# Mutating an antibody against a Clostridium DUF1659 protein

The surface this antibody Fv covers is a largely hydrophobic helix face, flanked by a strand and loops, on a DUF1659 domain-containing protein from Clostridium.

Target: MAKSTNIKSSLFLKYHLGQDDKGKEVYKTQTFNNVRTAAADEDIYSVGMALGSLLPDPIVEIFRKNVHLLTEN

Starting binder: VH: QVQLVQSGAEVRKPGASVTVSCKTSGYTFTTGLIVWVRQAPGQGLEWMGVIEFYLNIVYFAQKFKGRVTLTRDTSTSTVFMELSSLRSDDTAIYYCARAEIRRRDGIYFLPFDFWGQGTLVTVSS VL: DIVMTQSPLSLPVTPGEAASISCRSSQSLREIGGYYFFDWYLQKPGQSPQLLIYLASKRYTGVPHRFSGSGSGTEFTLKISRVEAEDVGVYYCMQASGGLTFGQGTKVEIK

Predicted complex (target, then binder):
């Protein structure tokens, strides 16, 4: 039976810059790598929201990325 | 009770680096941040950066990117601020301050409610 | 960076008088969920800063009711209804709606 282990977590804060010269919406991402893998999503979310005020533009989405190692039991 | 205790005063020459420590106690780190703020002689307060201790997230004021490093030691509940390539205008009192993440009406915000005693760093030739 | 400009920079007062400190931002501050992320701090002589007001108008725990904050957009005000001798020190505004920036400080002293 395969075992899944989260070995790396990252937090991305996506924020809105406005429109480009063709009217397309432009976004930018603030990335934080090597976030504690054992952290609950609620803790990551509350930190991400709290840091959002420090960005130049409003946050539109918060993402968590996890990398899982699959191994045999 | 919440307490932030900083390391002692430092003297450095231009071009050197300095590290100021901030030992925390009396609260749980899982929902809080430590900010670093400095105050040059006879001047106001200037934000340098922030570290979230539990998740190990660091974010810097643009002015200090490339010169400031924030780290932590979980076994001693201590945050470290290193400022490199020192100049005479880096002479200041350096403060750490805690912000416990607070929630009201669906928003999250950061009141800086407890401050360290400050650390004087003097940069002179 | 958003520049916060305080006035006056020096405010001599007689105990029992009201005091008012203004803070103007270089651009209209963002509301986040209907709130301004705007604080007032007091640094008493020889001490570290202490939080007085957060979210523009909310008194921090233990702060006397003689302190009140108000404002929106570019204009924010701290009022002290009756100044006491213990209120001397330097008052700083701070915005946290786009980065973190402090005003230059207002020194309140007994005349």
């Amino acid at each position: 039976m395969a075992k899944s282990t989260n070995i790396k977590s990252s937090l991305f804060l996506k924020y809105h810059l406005g429109q480009d010269d063709k009217g397309k919406e432009v976004y930018k991402t603030q990335t934080f790598n090597n976030v504690r893998t054992a952290a609950a999503d609620e803790d990551i979310y509350s930190v991400g929201m709290a840091l959002g005020s420090l960005l130049p533009d409003p946050i539109v989405e918060i993402f968590r990325k996890n990398v899982h190692l699959l191994t045999e039991n | 009770q919440v307490q932030l205790v900083q390391s002692g005063a430092e003297v450095r020459k231009p071009g050197a680096s300095v590290t100021v420590s901030c030992k925390t106690s009396g609260y749980t780190f899982t929902t809080g941040l430590i900010v670093w703020v400095r105050q040059a002689p006879g001047q106001g307060l200037e934000w340098m950066g922030v570290i979230e201790f539990y998740l190990n997230i660091v974010y810097f004021a643009q002015k200090f990117k490339g010169r400031v490093t924030l780290t932590r030691d979980t076994s001693t509940s201590t945050v470290f601020m290193e400022l490199s390539s020192l100049r005479s205008d880096d002479t200041a009192i350096y403060y750490c301050a805690r912000a416990e993440i607070r929630r009201r009406d669906g928003i999250y915000f950061l009141p800086f409610d407890f401050w360290g005693q400050g650390t004087l760093v003097t940069v002179s030739s | 960076d958003i520049v916060m400009t305080q006035s006056p920079l020096s405010l001599p007062v007689t105990p029992g008088e009201a005091a008012s400190i203004s803070c103007r931002s270089s651009q209209s501050l963002r509301e986040i969920g209907g709130y301004y992320f705007f604080d007032w701090y007091l640094q008493k002589p020889g001490q570290s800063p202490q939080l007085l007001i957060y979210l523009a108008s909310k008194r921090y725990t233990g702060v006397p009711h003689r302190f009140s904050g108000s404002g929106s957009g570019t204009e924010f005000t701290l009022k002290i209804s009756r100044v006491e001798a213990e209120d001397v020190g330097v008052y700083y505004c701070m915005q946290a709606s786009g980065g973190l920036t402090f005003g230059q400080g207002t020194k309140v002293e007994i005349k």

All structures and outcomes here are computed, not measured. Numbering is sequential along each chain. Binder residues are marked heavy or light; all others belong to the target. Each step mutates the incumbent, the best design so far.

## Step 1: heavy Y108S, light S97N

Problem: Heavy Tyr108 hydrogen-bonds to Glu42 and covers Tyr45, Ser46, Met49 and Ala50; light Ser97 grazes Ser53. Would these mutations change binding?

Solution: No, predicted binding is essentially unchanged, and the starting design stays. Heavy Ser108 keeps Met49 and Ala50 and hydrogen-bonds to Ser46, perhaps offsetting the lost ring.

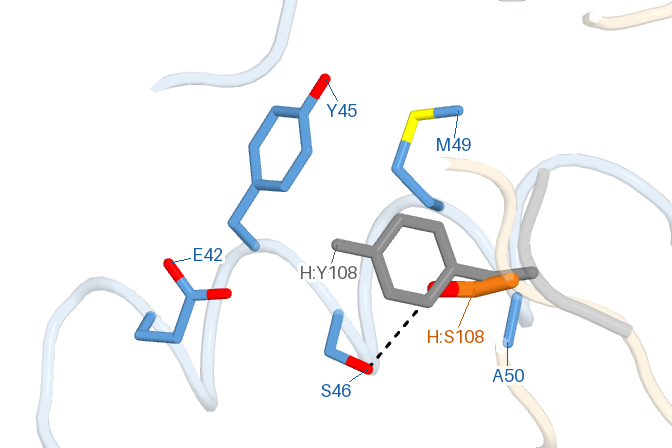
Heavy Y108S near Glu42, Tyr45 and Ser46, with the old side chain gray, the new orange and target residues blue. Only one of the repeated predictions is pictured each time, with dashes for its possible hydrogen bonds; only those that persist from model to model count as bonds in the text.

## Step 2: heavy V58T/P111L, light R30I

Problem: Heavy Val58 brushes Phe32, heavy Pro111 makes no lasting contact, and light Arg30 rests on Pro58. Do these mutations impair binding?

Solution: No, they improve predicted binding, and all three enter the incumbent. Contacts at these positions stay alike. Light Ile30 may suit the nonpolar Pro58 better, but its effect is not isolated here.

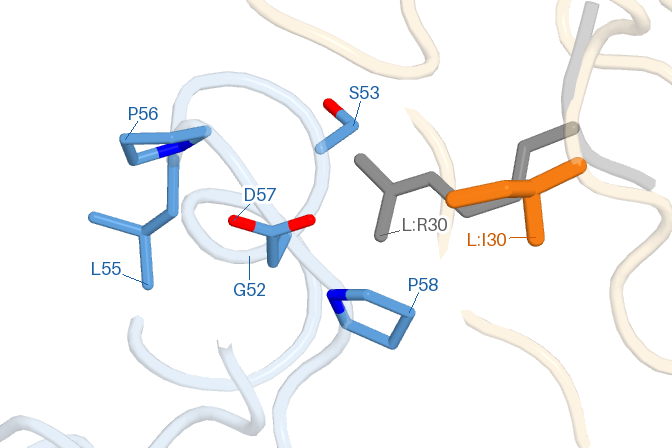
Light R30I near Pro56, Asp57 and Pro58.

## Step 3: heavy Y59H/Y108S, light G98F

Problem: Heavy Tyr59 spans Gln30, Phe32, Leu54 and Leu55, heavy Tyr108 covers the helix, and light Gly98 shares a backbone hydrogen bond with Ser53. Is this variant predicted to bind more strongly?

Solution: No, it appears to bind far more weakly. It cannot be placed reliably on the target, so contacts offer no explanation.

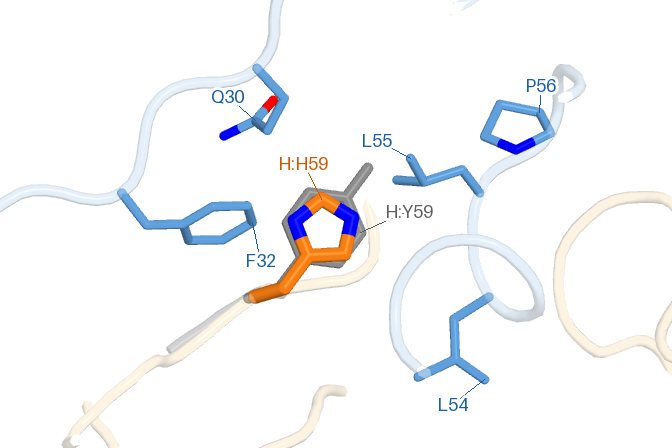
Heavy Y59H near Gln30, Phe32 and Leu55.

## Step 4: heavy L33Y/Y59I, light G99V

Problem: Heavy Leu33 grazes Leu51, heavy Tyr59 bridges strand and helix, and light Gly99 hydrogen-bonds to the Ser53 backbone. Suppose all three change: what happens to binding?

Solution: It is predicted to weaken greatly. Heavy Tyr33 gains Val47, but heavy Ile59 loses Gln30 and Leu54, and light Val99 trades its backbone bond for contact with Pro56. The added nonpolar contacts apparently cannot cover these losses.

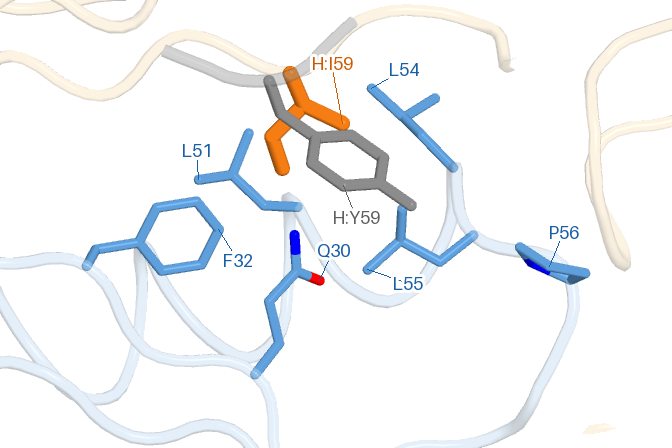
Heavy Y59I near Gln30, Phe32 and Leu54.

## Step 5: heavy I57P, light G98I

Problem: Heavy Ile57 lies against Phe32 and Val35; light Gly98 bonds to the Ser53 backbone. Is this variant worth synthesizing for tighter binding?

Solution: No, predicted binding is far worse. Heavy Pro57 exchanges Val35 for Leu51, and light Ile98 meets Pro56 but loses the bond. Both replacements restrict the backbone and may distort their loops.

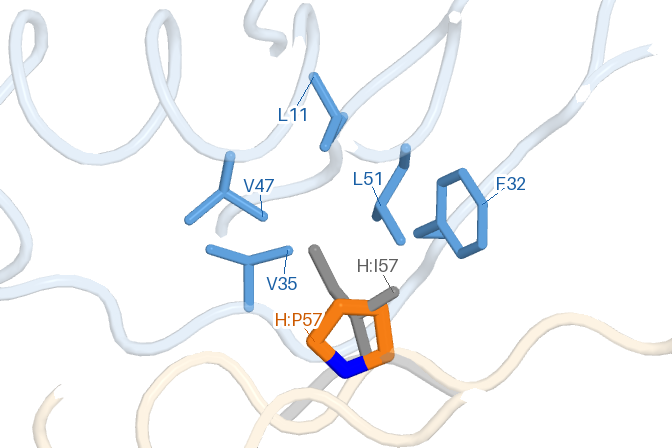
Heavy I57P near Phe32, Val35 and Leu51.

## Step 6: heavy L110F, light G99R

Problem: Heavy Leu110 touches Ala50, and light Gly99 bonds to the Ser53 backbone. Any binding penalty from these mutations?

Solution: Yes, a predicted penalty. Heavy Phe110 adds Leu51 and Leu54, but light Arg99 finds no stable partner. Losing the backbone bond may outweigh the extra packing.

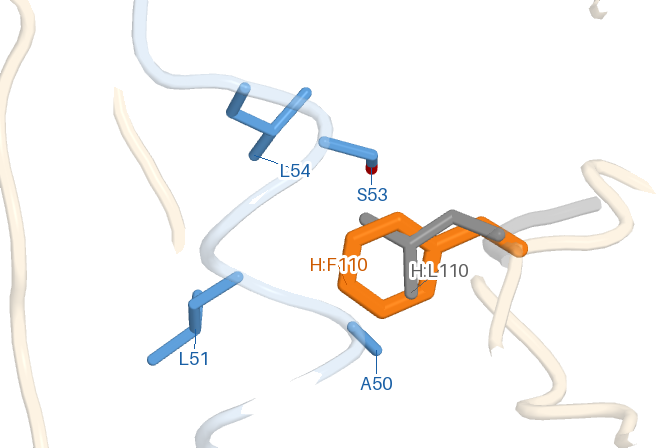
Heavy L110F near Ala50, Leu51 and Leu54.

## Step 7: heavy F53L, light G98S

Problem: Heavy Phe53 has no persistent target contact; light Gly98 bonds to the Ser53 backbone. Would this pair bind any differently from the incumbent?

Solution: Yes, it is predicted to bind more strongly, and both mutations are kept. Light Ser98 retains the bond, touches Pro56 and hydrogen-bonds to its backbone. A small polar side chain plausibly suits this loop. Heavy Leu53 stays out of contact but could help indirectly, as neighboring heavy Tyr54 gains a backbone bond to Arg36.

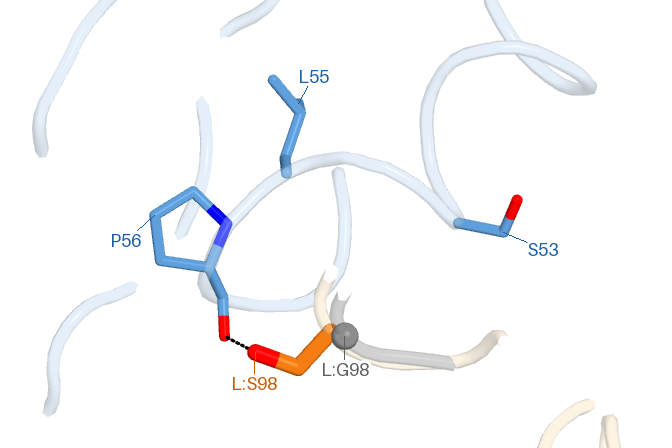
Light G98S near Ser53, Leu55 and Pro56.

## Step 8: heavy G32S/E52D/T58I

Problem: Heavy Gly32 lacks a regular contact, heavy Glu52 leans on Val47, and heavy Thr58 skims Phe32. Do these mutations impair binding?

Solution: No, predicted binding is left intact, and the incumbent stays. The shorter heavy Asp52 nearly loses Val47, while heavy Asn56 gains a possibly compensating hydrogen bond to the Asn34 backbone.

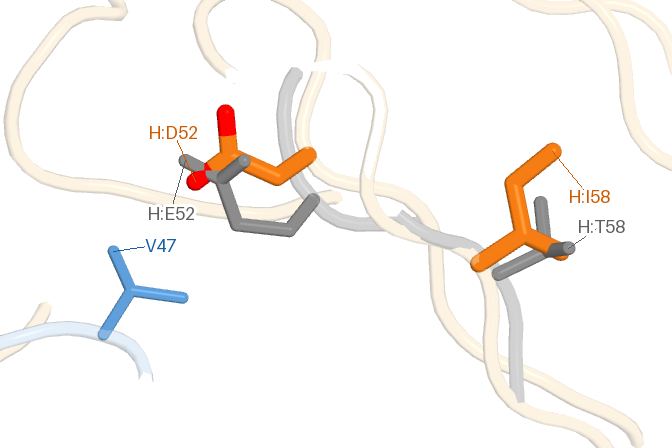
Heavy E52D/T58I, shown with Val47.

## Step 9: heavy E52D/Y54R/E100L

Problem: Heavy Glu52 touches Val47, heavy Tyr54 covers Arg36, Ala39 and Asp43, and heavy Glu100 has no stable target partner. Is this variant predicted to bind more strongly?

Solution: No, it appears weaker. Heavy Arg54 forms a salt bridge with Asp43 but no longer lies against Arg36 and Ala39. The charge pair may be a poor substitute for a flat ring.

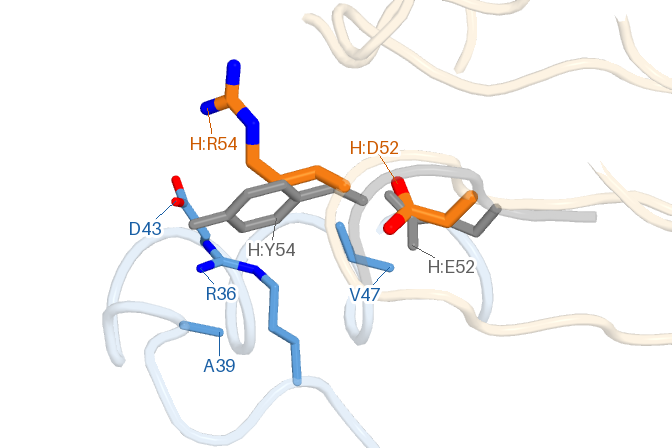
Heavy E52D/Y54R near Arg36, Asp43 and Val47.

## Step 10: heavy E52D/L110W

Problem: Heavy Glu52 meets Val47, and heavy Leu110 now touches Ala50 and Leu54. Suppose both are mutated: what happens to binding?

Solution: It is expected to weaken. Heavy Trp110 adds hydrogen bonds to Ser53 and the Ala50 backbone, yet heavy Val50 loses Leu54 and light Ile30 loses Pro58. The large indole may displace other parts of the interface.

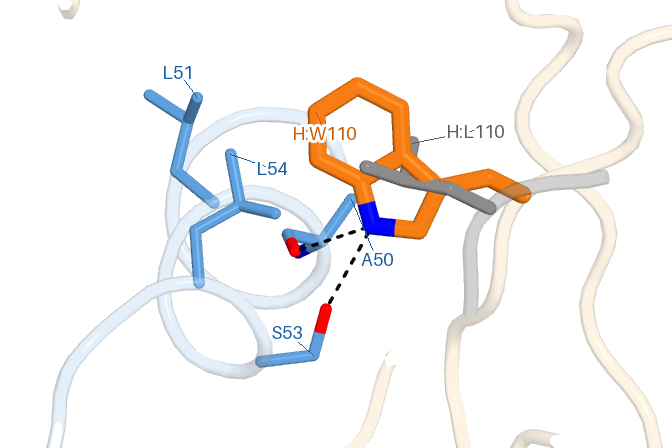
Heavy L110W near Ala50, Ser53 and Leu54.

## Step 11: heavy Y54H/Y59I, light G99A

Problem: Heavy Tyr54 covers Arg36, Ala39 and Asp43, heavy Tyr59 bridges strand and helix, and light Gly99 bonds to the Ser53 and Leu54 backbones. Is this variant worth making for tighter binding?

Solution: No, it is predicted to bind much worse. Heavy His54 keeps only Asp43, heavy Ile59 reaches just Phe32 and Leu51, and light Ala99 loses Ser53. Losses at all three sites probably add up.

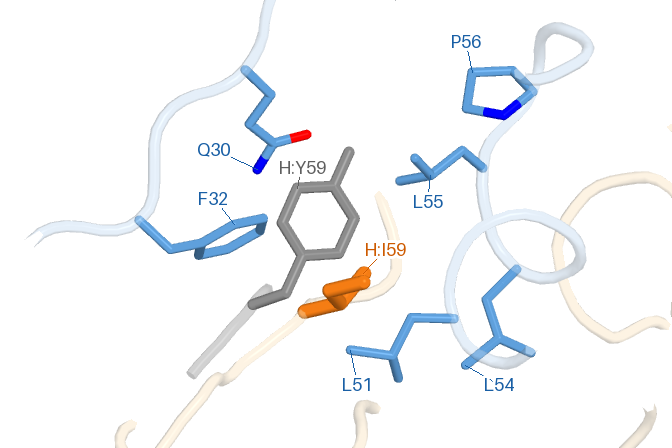
Heavy Y59I near Phe32, Leu51 and Leu55.

## Step 12: heavy Y54R/I57V

Problem: Heavy Tyr54 lies against Arg36 and bonds to it through its own backbone; heavy Ile57 nestles among Phe32, Val35 and Leu51. Any penalty from this pair?

Solution: Yes, a large predicted penalty. Heavy Arg54 pairs with Asp43 but loses Arg36, and heavy Val57 loses Val35. Valine, one carbon smaller, may underfill this hydrophobic patch.

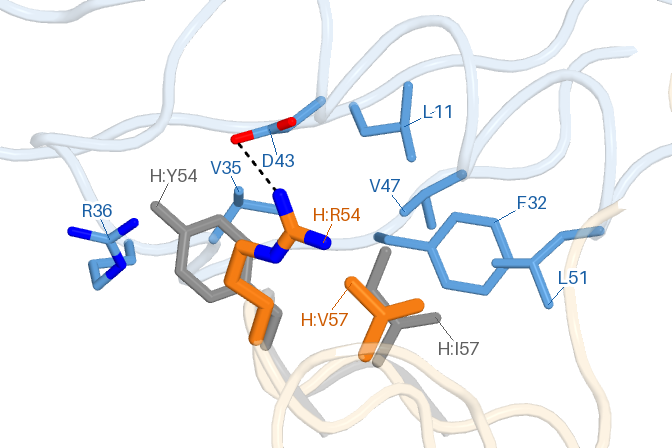
Heavy Y54R/I57V near Phe32, Val35, Arg36 and Asp43.

## Step 13: heavy I57V/I101V

Problem: Heavy Ile57 contacts Phe32, Val35 and Leu51; heavy Ile101 rests on Val47 and Ala50. Would two valines bind any differently?

Solution: Yes, far more weakly in the prediction. Heavy Val57 keeps only Phe32, and heavy Val101 exchanges Val47 for Ser46. Both mutations preserve hydrophobicity, suggesting that reach matters too.

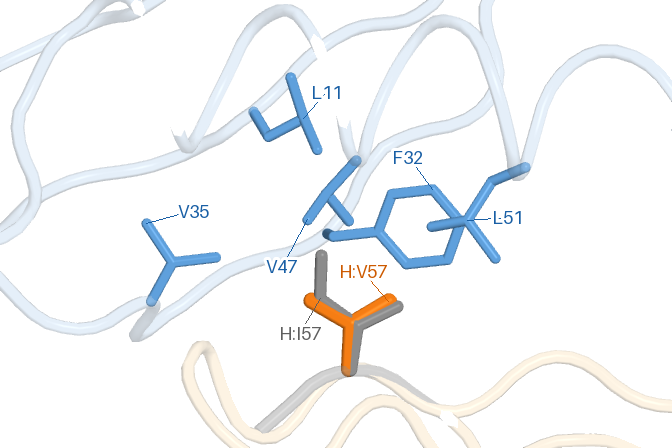
Heavy I57V near Phe32, Val35 and Leu51.

## Step 14: heavy Y54R/I101V

Problem: Heavy Tyr54 covers Arg36, Ala39 and Asp43, and heavy Ile101 meets Val47 and Ala50. Does this pair impair binding?

Solution: Yes, predicted binding is impaired. Heavy Val101 keeps both partners this time, while heavy Arg54 again trades ring contacts for a salt bridge. Light Gly99 also loses its Leu54 bond, so the cost may be distributed.

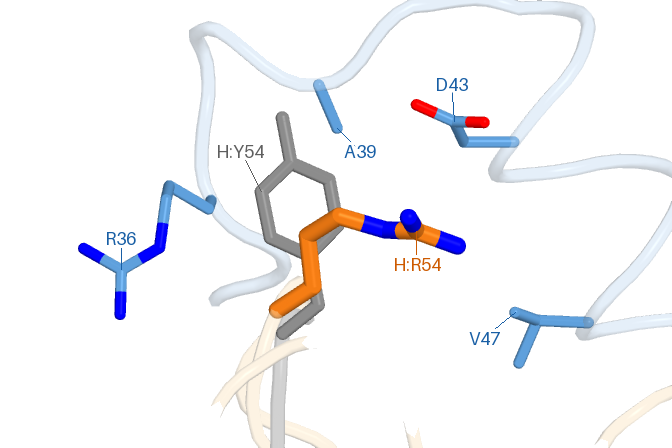
Heavy Y54R near Arg36, Ala39 and Asp43.

## Step 15: heavy Y54R, light I30R

Problem: Heavy Tyr54 lies over Arg36, Ala39 and Asp43; light Ile30 touches Pro58. Are two arginines predicted to bind more strongly?

Solution: No, binding appears weaker. Light Arg30 touches Asp57 and Pro58, while heavy Arg54 holds only Asp43. Placing positive charges near these acids apparently does not repay the lost packing.

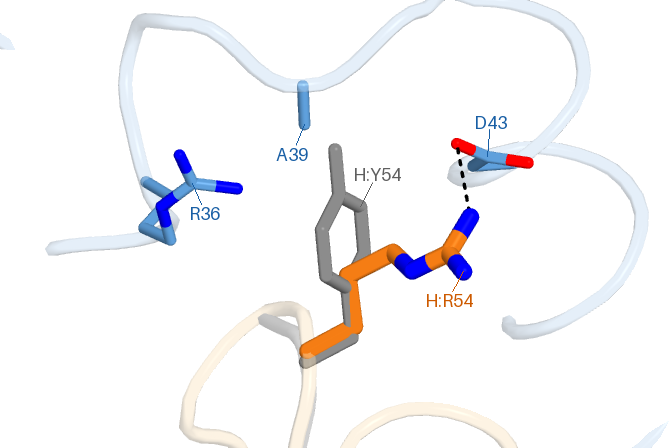
Heavy Y54R beside Arg36, Ala39 and Asp43.

## Step 16: heavy I101V/L110W

Problem: Heavy Ile101 and heavy Leu110 share Ala50 and reach Val47 and Leu54, respectively. Suppose one shrinks and the other grows: what happens to binding?

Solution: It is predicted to weaken sharply. Heavy Val101 loses Val47, and light Ser98 no longer rests against Pro56. The hydrogen bonds from heavy Trp110 to Ala50 and Ser53 seem unable to compensate.

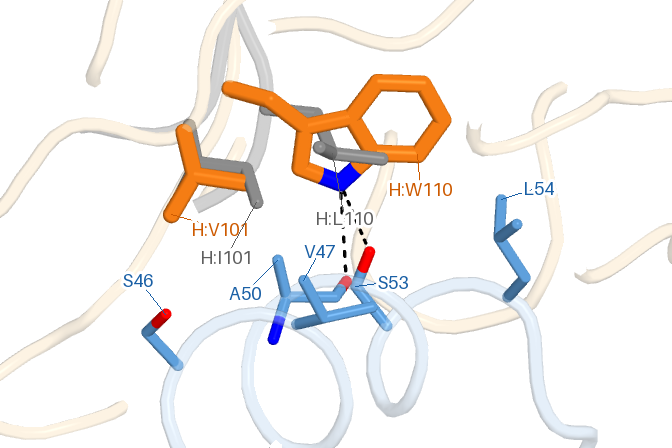
Heavy I101V/L110W near Val47, Ala50 and Ser53.

## Step 17: heavy N56D/L110W

Problem: Heavy Asn56 makes no consistent contact; heavy Leu110 touches Ala50 and Leu54. Is this variant worth synthesizing for tighter binding?

Solution: No, it is expected to bind worse. Heavy Asp56 finds no partner. Heavy Trp110 forms its hydrogen bonds again, but heavy Val50 loses Leu54 and heavy Tyr59 loses Leu55, consistent with crowding.

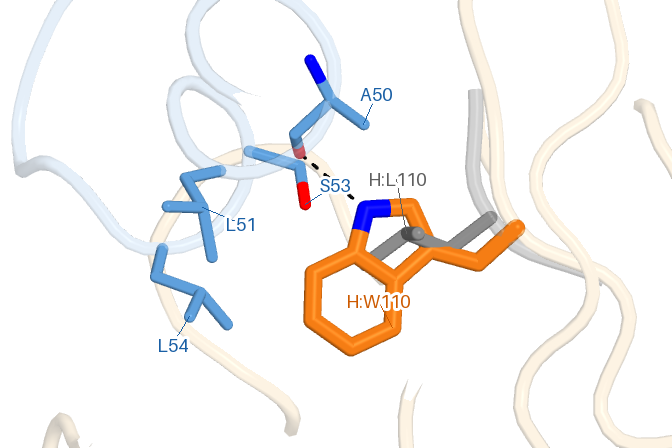
Heavy L110W near Ala50, Leu51, Ser53 and Leu54.

## Step 18: heavy T58L/I101A

Problem: Heavy Thr58 brushes Phe32, and heavy Ile101 sits against Val47 and Ala50. Any binding penalty here?

Solution: Yes, a penalty is predicted. Heavy Leu58 still only brushes Phe32, while heavy Ala101 merely grazes Ser46 and Ala50. A methyl group is probably too short to cover the helix.

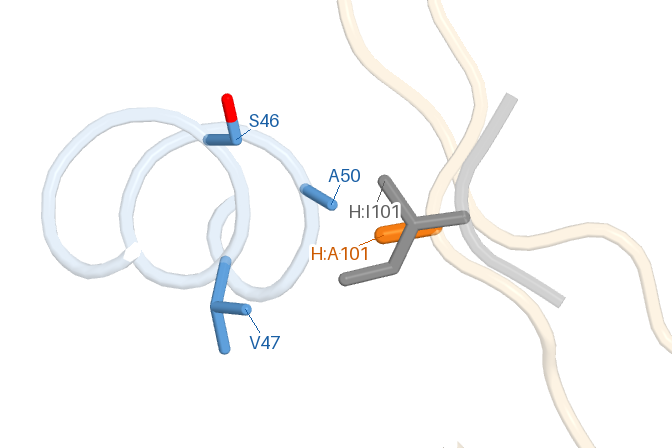
Heavy I101A near Ser46, Val47 and Ala50.

## What this target wants

The best design carries heavy F53L/V58T/P111L and light R30I/G98S, from steps 2 and 7. It is predicted to bind better than the start, with a confidently modelled interface.

Final binder: VH: QVQLVQSGAEVRKPGASVTVSCKTSGYTFTTGLIVWVRQAPGQGLEWMGVIELYLNITYFAQKFKGRVTLTRDTSTSTVFMELSSLRSDDTAIYYCARAEIRRRDGIYFLLFDFWGQGTLVTVSS VL: DIVMTQSPLSLPVTPGEAASISCRSSQSLIEIGGYYFFDWYLQKPGQSPQLLIYLASKRYTGVPHRFSGSGSGTEFTLKISRVEAEDVGVYYCMQASSGLTFGQGTKVEIK

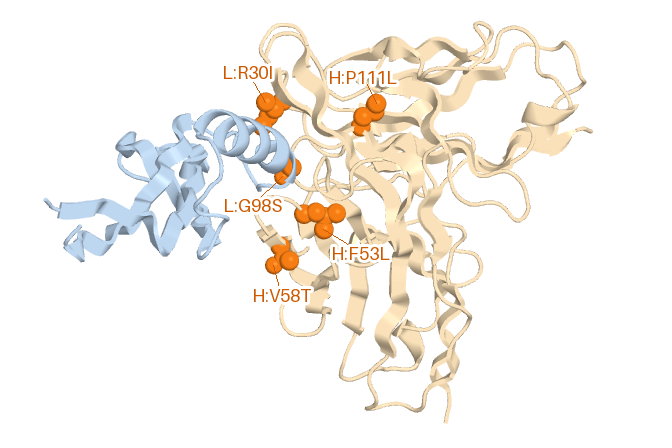
The final complex, with the target pale blue, the binder pale orange and side chains that differ from the start as orange spheres.

The predictions favor a closely fitted hydrophobic center: heavy Ile57 against Phe32, Val35 and Leu51, heavy Ile101 against Val47 and Ala50, and heavy Leu110 against Ala50 and Leu54. Beside it they favor broad aromatic rings, heavy Tyr54 at Arg36 and heavy Tyr59 across strand and helix. At the helix end, small light Ser98 and light Gly99 supply backbone hydrogen bonds, while nonpolar light Ile30 meets Pro58.

Because mutations always come in groups, advice on single positions is inference. The predictions argue against shortening heavy Ile57 or heavy Ile101, enlarging heavy Leu110, replacing heavy Tyr54 or heavy Tyr59, and putting bulky residues at light positions 98 and 99. They favor new polar bonds that leave the surrounding packing largely intact.